# Nanobody substitutions against a RelE/StbE toxin

The target is a bacterial RelE/StbE replicon stabilization toxin, or possibly one domain of it: MSKDNTHKITWTNKAQKDLRKIPINNVKQILIKIDELEHPRNKWSKKIEKLAKHQYDYRMRVGNYRVMFDLNKTAKIVHIEKIGKRDGNTY

The binder is a 124-residue nanobody, starting as: QVQLVESGGGLVQAGGSLRLSCAASERTSIRIQSGWFRQAPGKEREFVAAIRWASGRTDYADSVKGRFTISRDNNKNTISLQMNSLKPEDTAVYYCAANPVFVDMSDPELYAHWGQGTQVTVSS

Predicted complex (target, then binder):
């Protein structure tokens, strides 16, 4: 589709290690949702929350998991920082 | 270690077809993002096609769109490349590649795992 709107996905080492610890069915769902982030929309899904005064820009819910990511609109990069369950450790 | 093994290469006349296959020793990277690149003698390795397995999203080089089709087999750790309407310009060593996370599908420098390649020769 339009090249102007496409963002590239990058990953921290932490996020990659996190993904390897997650059961395969949940990984599949998480990857589907991350793939969708390459094409930002005017309005984010209700599953995505912008975080104020936080080390990460956004939190995306996928079932019991949360994907923490940063968005650089100028460079058109979505940077996946970590993936965790929704207990107290996601921050 | 992930091992990728290509098969299906050979000699074919222009206008013909070939089907390449790539099998992985483990399900890891091939089932995340994998694809095909090719290299003709004296040229740089160039993108042919890639697939992200979870979504089924694909991408193709402009030079092969409409002629080549990448597919995945969810029951086997295998991707395939169906090559139709082959041209002499398609002559190259074809490489299977895979990566354990999403990267730019068309950038060979970003893929972590590579096969040894299979020769495709298209005669006039």
């Amino acid at each position: 589709m339009s090249k102007d709107n496409t963002h590239k996905i990058t990953w921290t080492n932490k996020a990659q290690k996190d993904l390897r610890k997650i059961p395969i069915n949940n990984v599949k769902q998480i990857l589907i949702k991350i793939d969708e982030l390459e094409h930002p929309r005017n309005k984010w899904s209700k599953k995505i929350e912008k975080l104020a005064k936080h080390q990460y820009d956004y939190r995306m819910r996928v079932g019991n998991y949360r994907v923490m990511f940063d968005l650089n609109k100028t460079a058109k990069i979505v940077h996946i920082e970590k993936i965790g369950k929704r207990d107290g450790n996601t921050y | 270690q992930v091992q990728l093994v290509e098969s299906g290469g050979g000699l074919v006349q222009a206008g013909g077809s070939l089907r390449l296959s790539c099998a992985a020793s483990e399900r890891t990277s091939i089932r995340i993002q994998s694809g095909w690149f090719r290299q003709a003698p004296g040229k740089e390795r160039e993108f042919v096609a890639a697939i992200r397995w979870a979504s089924g999203r694909t991408d193709y080089a402009d030079s092969v769109k409409g002629r080549f089709t990448i597919s995945r087999d969810n029951n086997k750790n295998t991707i395939s490349l169906q090559m139709n309407s082959l041209k002499p310009e398609d002559t190259a060593v074809y490489y299977c590649a895979a990566n354990p996370v999403f990267v730019d599908m068309s950038d060979p420098e970003l893929y972590a795992h590579w096969g040894q390649g299979t020769q495709v020769t298209v005669s006039s």

The site takes in the target's strand residues K8, I9 and W11, helical residues Q16, L19, I24, V27, K28, L31, I32, I34, D35 and E38, and loop residue H39. Numbering is sequential along each chain and follows no antibody scheme.

Every structure and binding effect here is inferred by computation, not observed in an experiment. Each round makes substitutions in the incumbent, the best binder so far. Initially that is the starting nanobody, whose placement on the toxin is uncertain.

## Round 1

What happens when R52I and A54Y make CDR2 more hydrophobic?

The pair is expected to hurt, so the starting design stays. It trades a positive charge for a branched hydrocarbon and a methyl group for an aromatic ring. Neither version has a reliable position on the target, so contacts cannot explain the difference.

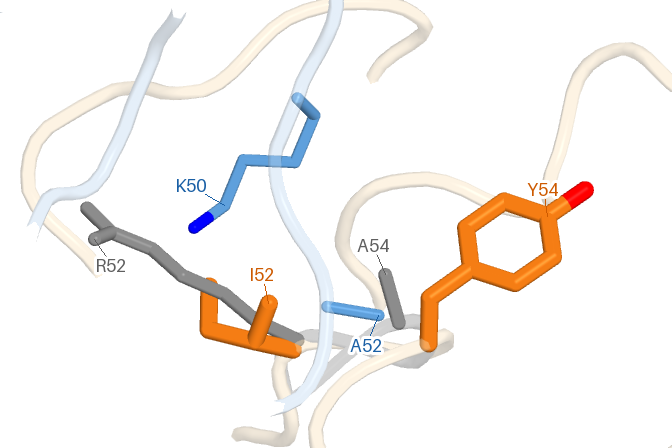
R52I and A54Y near target K50 and A52, with the old binder laid onto the new pose; close-ups show old side chains gray, new ones orange and target residues blue. Each close-up shows one of several predicted models, with close polar atoms joined by dashes; the text counts only contacts that most of the models share.

## Round 2

How do F102I and D104S in CDR3 compare with the start?

Predicted affinity is higher, and the variant becomes the incumbent. A credible complex emerges: binder I102 rests against target L31, I34 and D35, and its backbone hydrogen-bonds to target W11. Binder S104 has no consistent partner. Isoleucine plausibly suits this largely nonpolar patch, but its effect cannot be separated from that of removing the charge at 104.

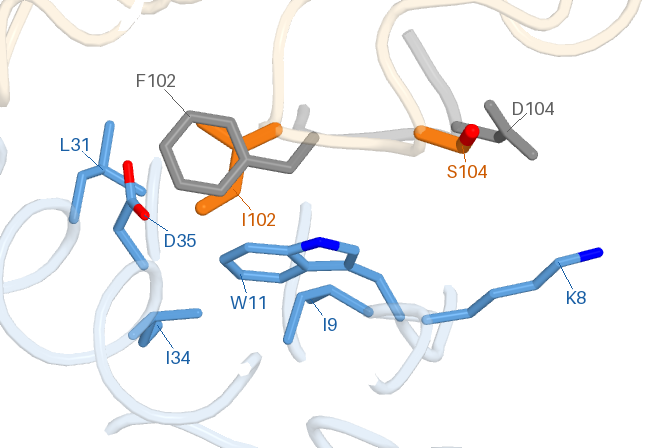
F102I and D104S with target K8, I9, W11, L31, I34 and D35.

## Round 3

What is the effect of R52S with R57K in CDR2?

The variant comes out far behind in the prediction and is dropped. In the incumbent, both arginines form salt bridges with target D35 and E38, and R57 also lies against D35. The variant has no dependable pose. Serine loses both reach and charge, while lysine keeps the charge but lacks arginine's flat, hydrogen-bonding guanidinium group. Either change could weaken the hold on these acids.

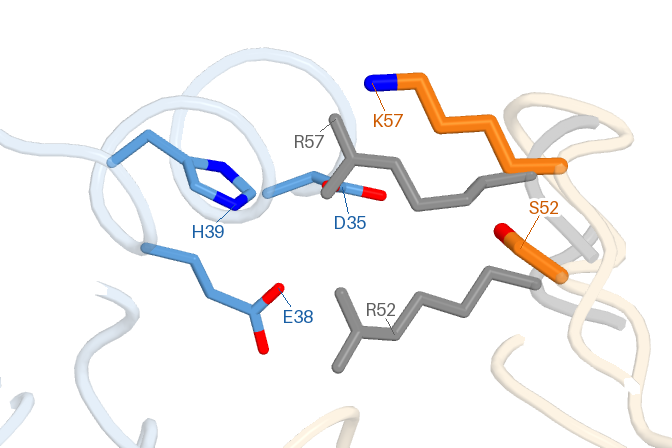
R52S and R57K laid onto the earlier design's pose, beside target D35, E38 and H39.

## Round 4

How does the binder fare with S55T in CDR2 and I102D in CDR3?

These substitutions are predicted to impair binding severely, and neither is kept. Binder S55 hydrogen-bonds to target D35, and I102 lies against target L31, I34 and D35; afterward, the placement is unreliable. Aspartate at 102 would put a negative charge beside hydrocarbon and another acid, a likely penalty. Threonine retains a hydroxyl, though its extra methyl may also matter.

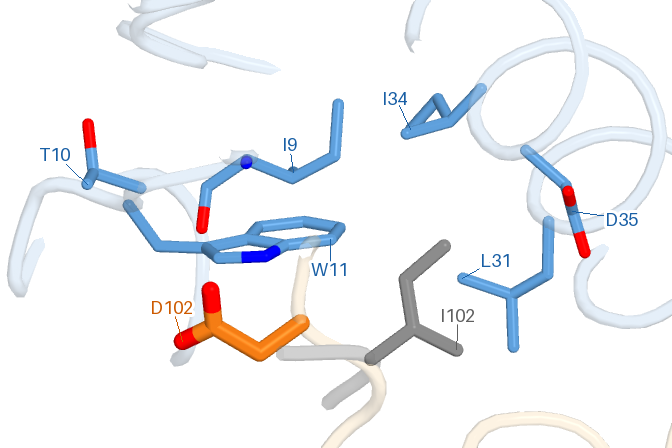
I102D laid onto the earlier design's pose, with target I9, T10, W11, L31, I34 and D35.

## Round 5

What follows from P100G and I102Y in CDR3?

This pair scores above the incumbent in predicted binding and replaces it. Y102 preserves isoleucine's contacts, including the backbone hydrogen bond to target W11, and adds a hydrogen bond to the backbone of target L31. G100 grazes target L19, whereas proline had no lasting contact. In CDR2, binder W53 now settles against target I24, K28 and L31. The added bond, a more flexible loop and the tryptophan's packing could all contribute.

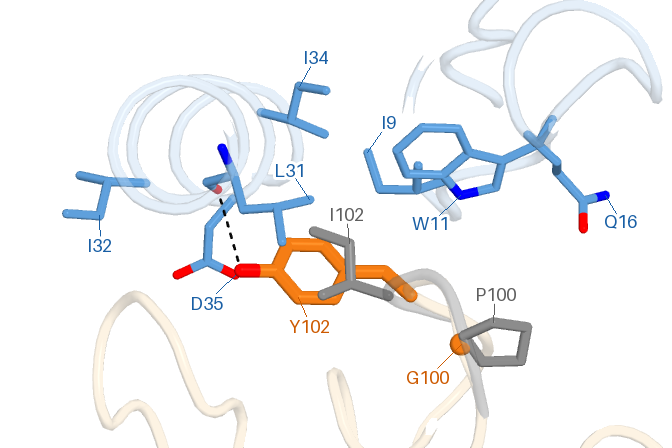
P100G and I102Y with target I9, W11, Q16, L31, I32, I34 and D35.

## Round 6

Where do Y102I and V103T, adjacent in CDR3, leave the design?

Predicted affinity is much lower, so Y102 and V103 remain. Isoleucine cannot supply tyrosine's side-chain hydrogen bond, and threonine makes a position with no regular target contact more polar. The complex is no longer well defined. Since I102 formed an interface in round 2, its effect may depend on its neighbors.

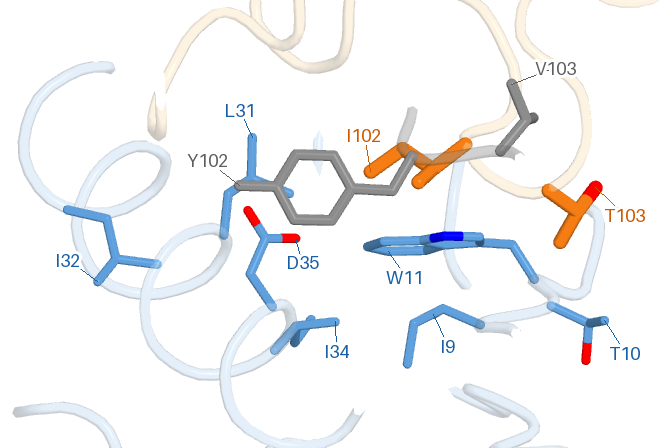
Y102I and V103T with target I9, T10, W11, L31, I32, I34 and D35.

## Round 7

What if Y102I is paired with S29F in CDR1?

The combination is expected to hurt greatly and is set aside. Binder S29 has no persistent target contact, and no trustworthy pose shows where phenylalanine would go. Losing tyrosine's hydrogen bond to the target L31 backbone may be costly, or the new ring may disturb CDR1.

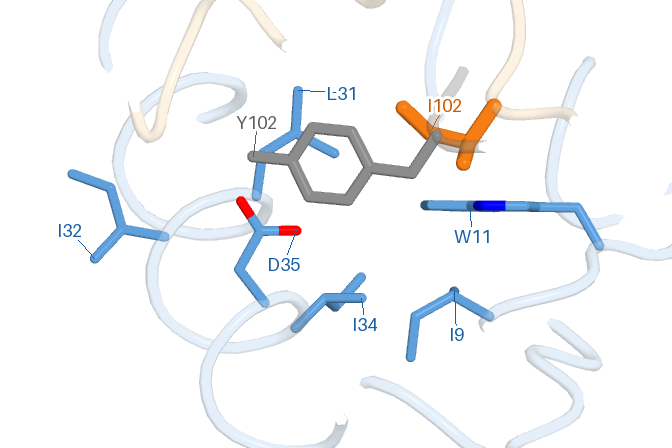
Y102I with target I9, W11, L31, I32, I34 and D35.

## Round 8

And if Y102I is paired with S104D in CDR3?

The variant scores far below the incumbent in predicted binding and is not kept. Tyrosine's hydroxyl goes, and a negative charge returns to a position where serine has no stable partner. With the variant's placement unresolved, the contacts cannot divide the blame.

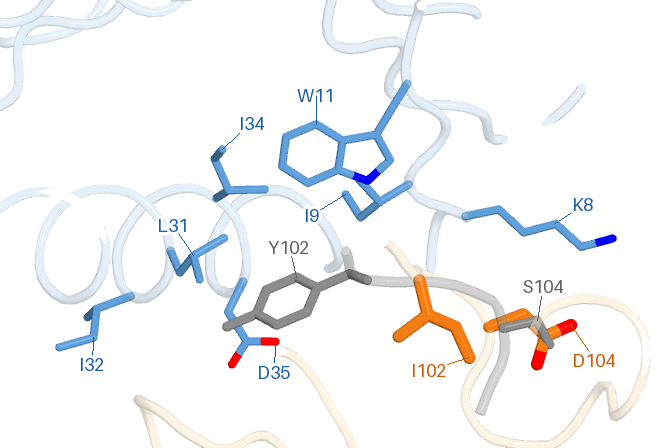
Y102I and S104D laid onto the earlier design's pose, with target K8, I9, W11, L31, I32, I34 and D35.

## Round 9

What do N99I and G100P do in CDR3?

They are predicted to impair binding sharply, leaving the incumbent in place. Binder N99 does not consistently reach the target, and G100 only brushes target L19, yet the variant cannot be placed reliably. The contacts explain little. Exchanging a polar residue for a branched one while stiffening the adjacent backbone may reshape the loop.

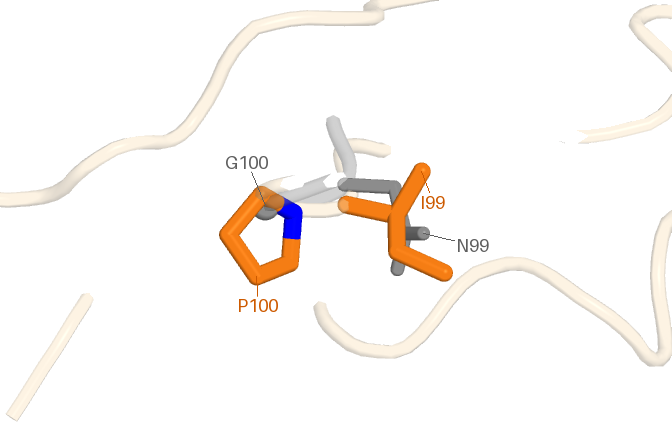
G100P and N99I, with no target residue close enough to be drawn.

## Round 10

How do R57S in CDR2 and Y102G in CDR3 compare with the incumbent?

The pair falls far behind in the prediction and is discarded. Serine cannot reproduce R57's salt bridges to target D35 and E38, and glycine has no side chain to cover target L31, I34 and D35. No convincing pose remains, plausibly because both charge pairing and packing are stripped away.

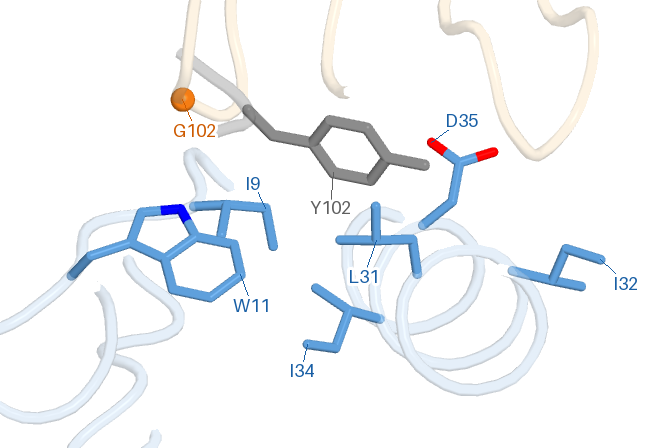
Y102G laid onto the earlier design's pose, with target I9, W11, L31, I32, I34 and D35.

## Round 11

What results from R31L in CDR1 together with Y102I?

The variant comes out ahead in the prediction and is the new incumbent. I102 keeps the backbone hydrogen bond to target W11 and the packing against target I34 and D35. It gains target I9 while giving up tyrosine's contacts with target L31. Binder position 31 makes no sustained contact as either arginine or leucine.

Y102I also appears in rounds 6 to 8, so its partner substitution evidently matters. R31L may act indirectly, through loop shape or reduced positive charge near a lysine-rich target, but the contacts do not show how.

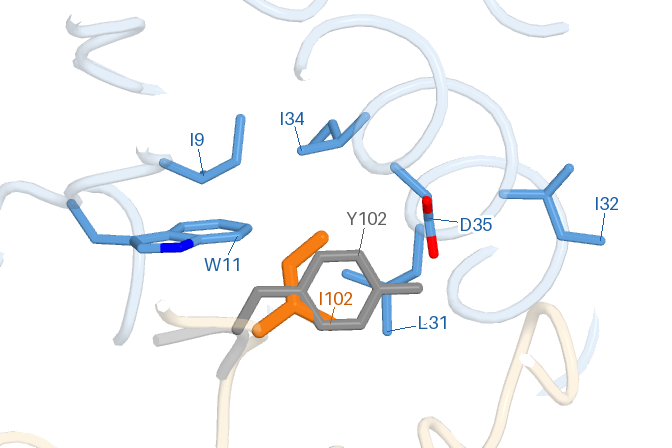
Y102I with target I9, W11, L31, I32, I34 and D35.

## Round 12

What comes of G100L and S104A in CDR3?

Predicted affinity is far lower, and neither is adopted. L100 only skims target L19 and R20, little more than glycine's light touch on L19. Alanine loses serine's faint contact with target K8, and binder I102 no longer rests against target I34. Leucine's bulk may shift the loop, although the lost hydroxyl at 104 could also contribute.

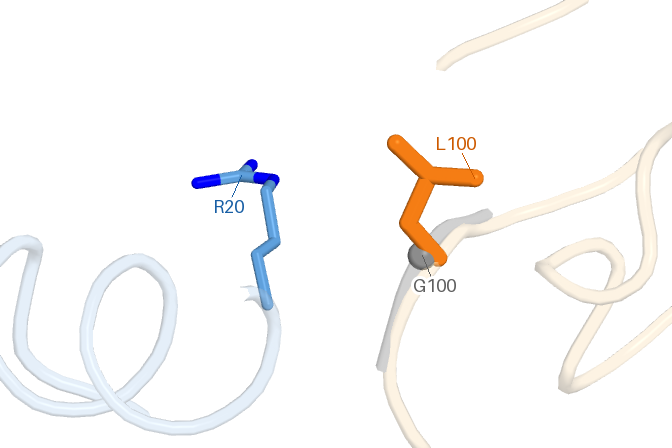
G100L beside target R20.

## Round 13

How do G100P and S104D affect the same positions?

Predicted binding is about unchanged, so the incumbent stays. P100 grazes target L19 as glycine does, and D104 turns a faint contact with target K8 into a salt bridge. Meanwhile, binder I102 exchanges target I34 for target L31.

A new salt bridge need not bring a net gain, perhaps because pairing charges costs them their contact with water. Both restored residues are tolerated together here, so the losses in rounds 8 and 9 probably depend on context.

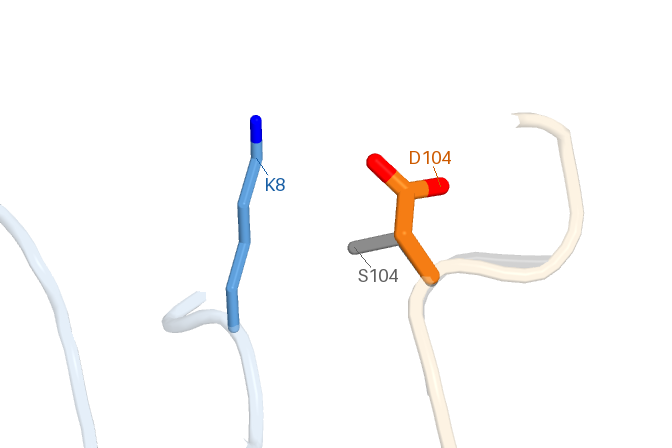
S104D beside target K8.

## Round 14

What is the outcome of R52L in CDR2 with S104T in CDR3?

The pair is expected to hurt badly and is not carried forward. Leucine cannot form R52's salt bridges with target D35 and E38, and the pose becomes uncertain. S104 only brushes target K8 and threonine keeps its hydroxyl, so the missing arginine is the likelier cause.

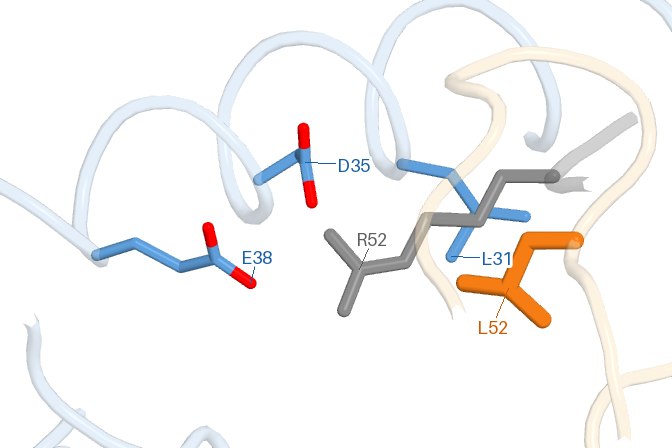
R52L with target L31, D35 and E38.

## Round 15

What happens with the polar substitutions R52N and R57H in CDR2?

The prediction puts them far below the incumbent, which keeps both arginines. R52 pairs with target D35 and E38, while R57 now lies against and pairs with D35. The variant has no secure placement. Asparagine is neutral, histidine is mostly uncharged at neutral pH, and both are shorter than arginine, suggesting that polarity alone is insufficient here.

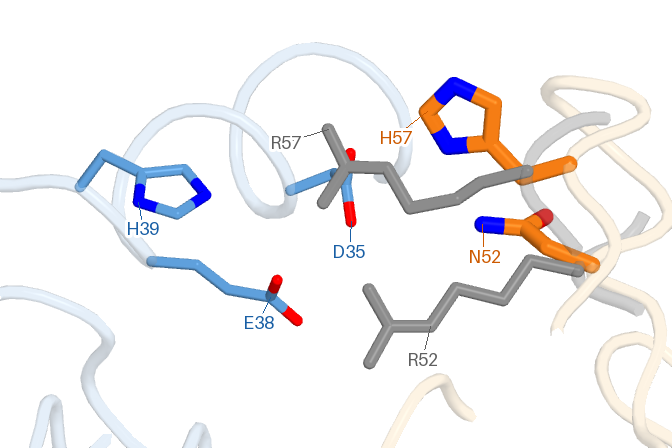
R52N and R57H with target D35, E38 and H39.

## Round 16

How does the design respond to I32V in CDR1 and V101I in CDR3?

Predicted affinity drops steeply, and both are rejected. Binder I32 leans on target L31, and binder V101 fits against target W11 and Q16; the variant has no settled pose. One side chain loses a carbon and the other gains one. A gap at 32 or crowding at 101 could explain the result, as both remain hydrophobic.

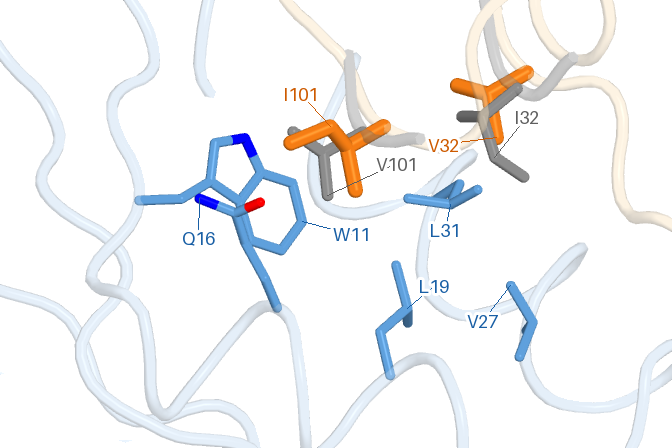
V101I and I32V with target W11, Q16, L19, V27 and L31.

## Round 17

What do R57K in CDR2 and I102A in CDR3 do?

They are predicted to impair binding heavily, so the incumbent stands. Lysine changes the geometry of the charge that meets target D35. Alanine could still make the backbone hydrogen bond to target W11, but is probably too small to cover target I9, I34 and D35. The pose is again unreliable, and neither substitution can be blamed alone.

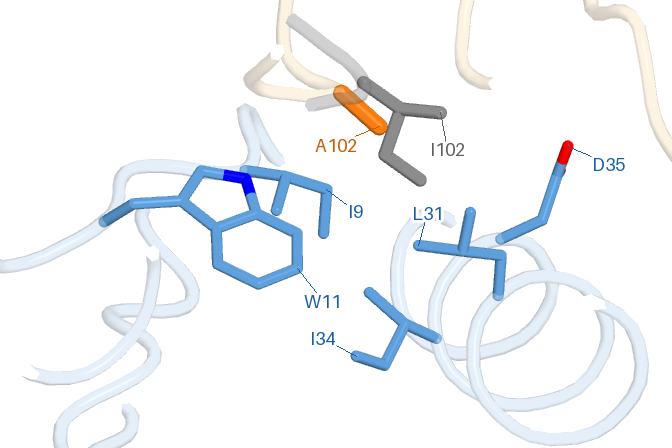
I102A laid onto the earlier design's pose, with target I9, W11, L31, I34 and D35.

## The resulting design

The best design overall comes from round 11 and differs from the start by R31L, P100G, F102I and D104S. It scores far above the start in predicted binding, with a confidently modelled interface.

Its sequence is: QVQLVESGGGLVQAGGSLRLSCAASERTSILIQSGWFRQAPGKEREFVAAIRWASGRTDYADSVKGRFTISRDNNKNTISLQMNSLKPEDTAVYYCAANGVIVSMSDPELYAHWGQGTQVTVSS

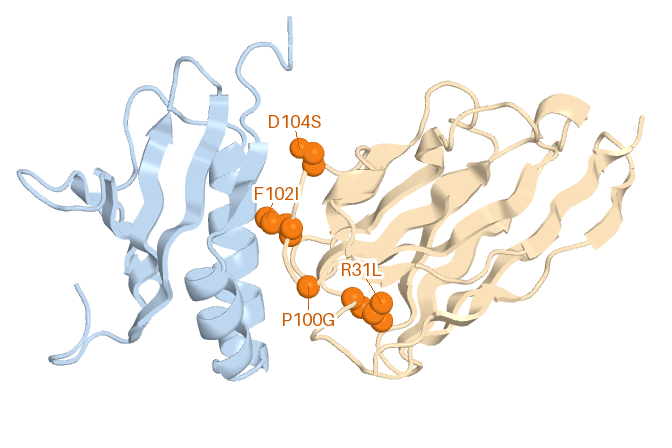
The final complex, with the target pale blue, the binder pale orange and side chains that differ from the start as orange spheres.

## What this target wants

The predictions favor long, positively charged side chains facing the target's acidic pair. Binder R52 bridges to target D35 and E38, while binder R57 pairs with D35 and S55 hydrogen-bonds to it. Every variant replacing either arginine falls behind, although each carries two substitutions.

They also favor closely fitted nonpolar contacts. Binder T28 meets target I24, W53 covers target I24, K28 and L31, A54 meets target K28 and L31, and binder I32 rests on target L31. In CDR3, V101 fits target W11 and Q16. Position 102 suits a substantial hydrophobic side chain near target I34 and D35, with its backbone bonded to target W11: isoleucine alongside binder L31, or tyrosine alongside binder R31.

The modelled results argue against shortening or neutralizing the arginines, putting an acid or a tiny residue at 102, or resizing binder positions 32 and 101 together. At 100 and 104, glycine with serine and proline with aspartate fare about equally, while leucine with alanine is disfavored.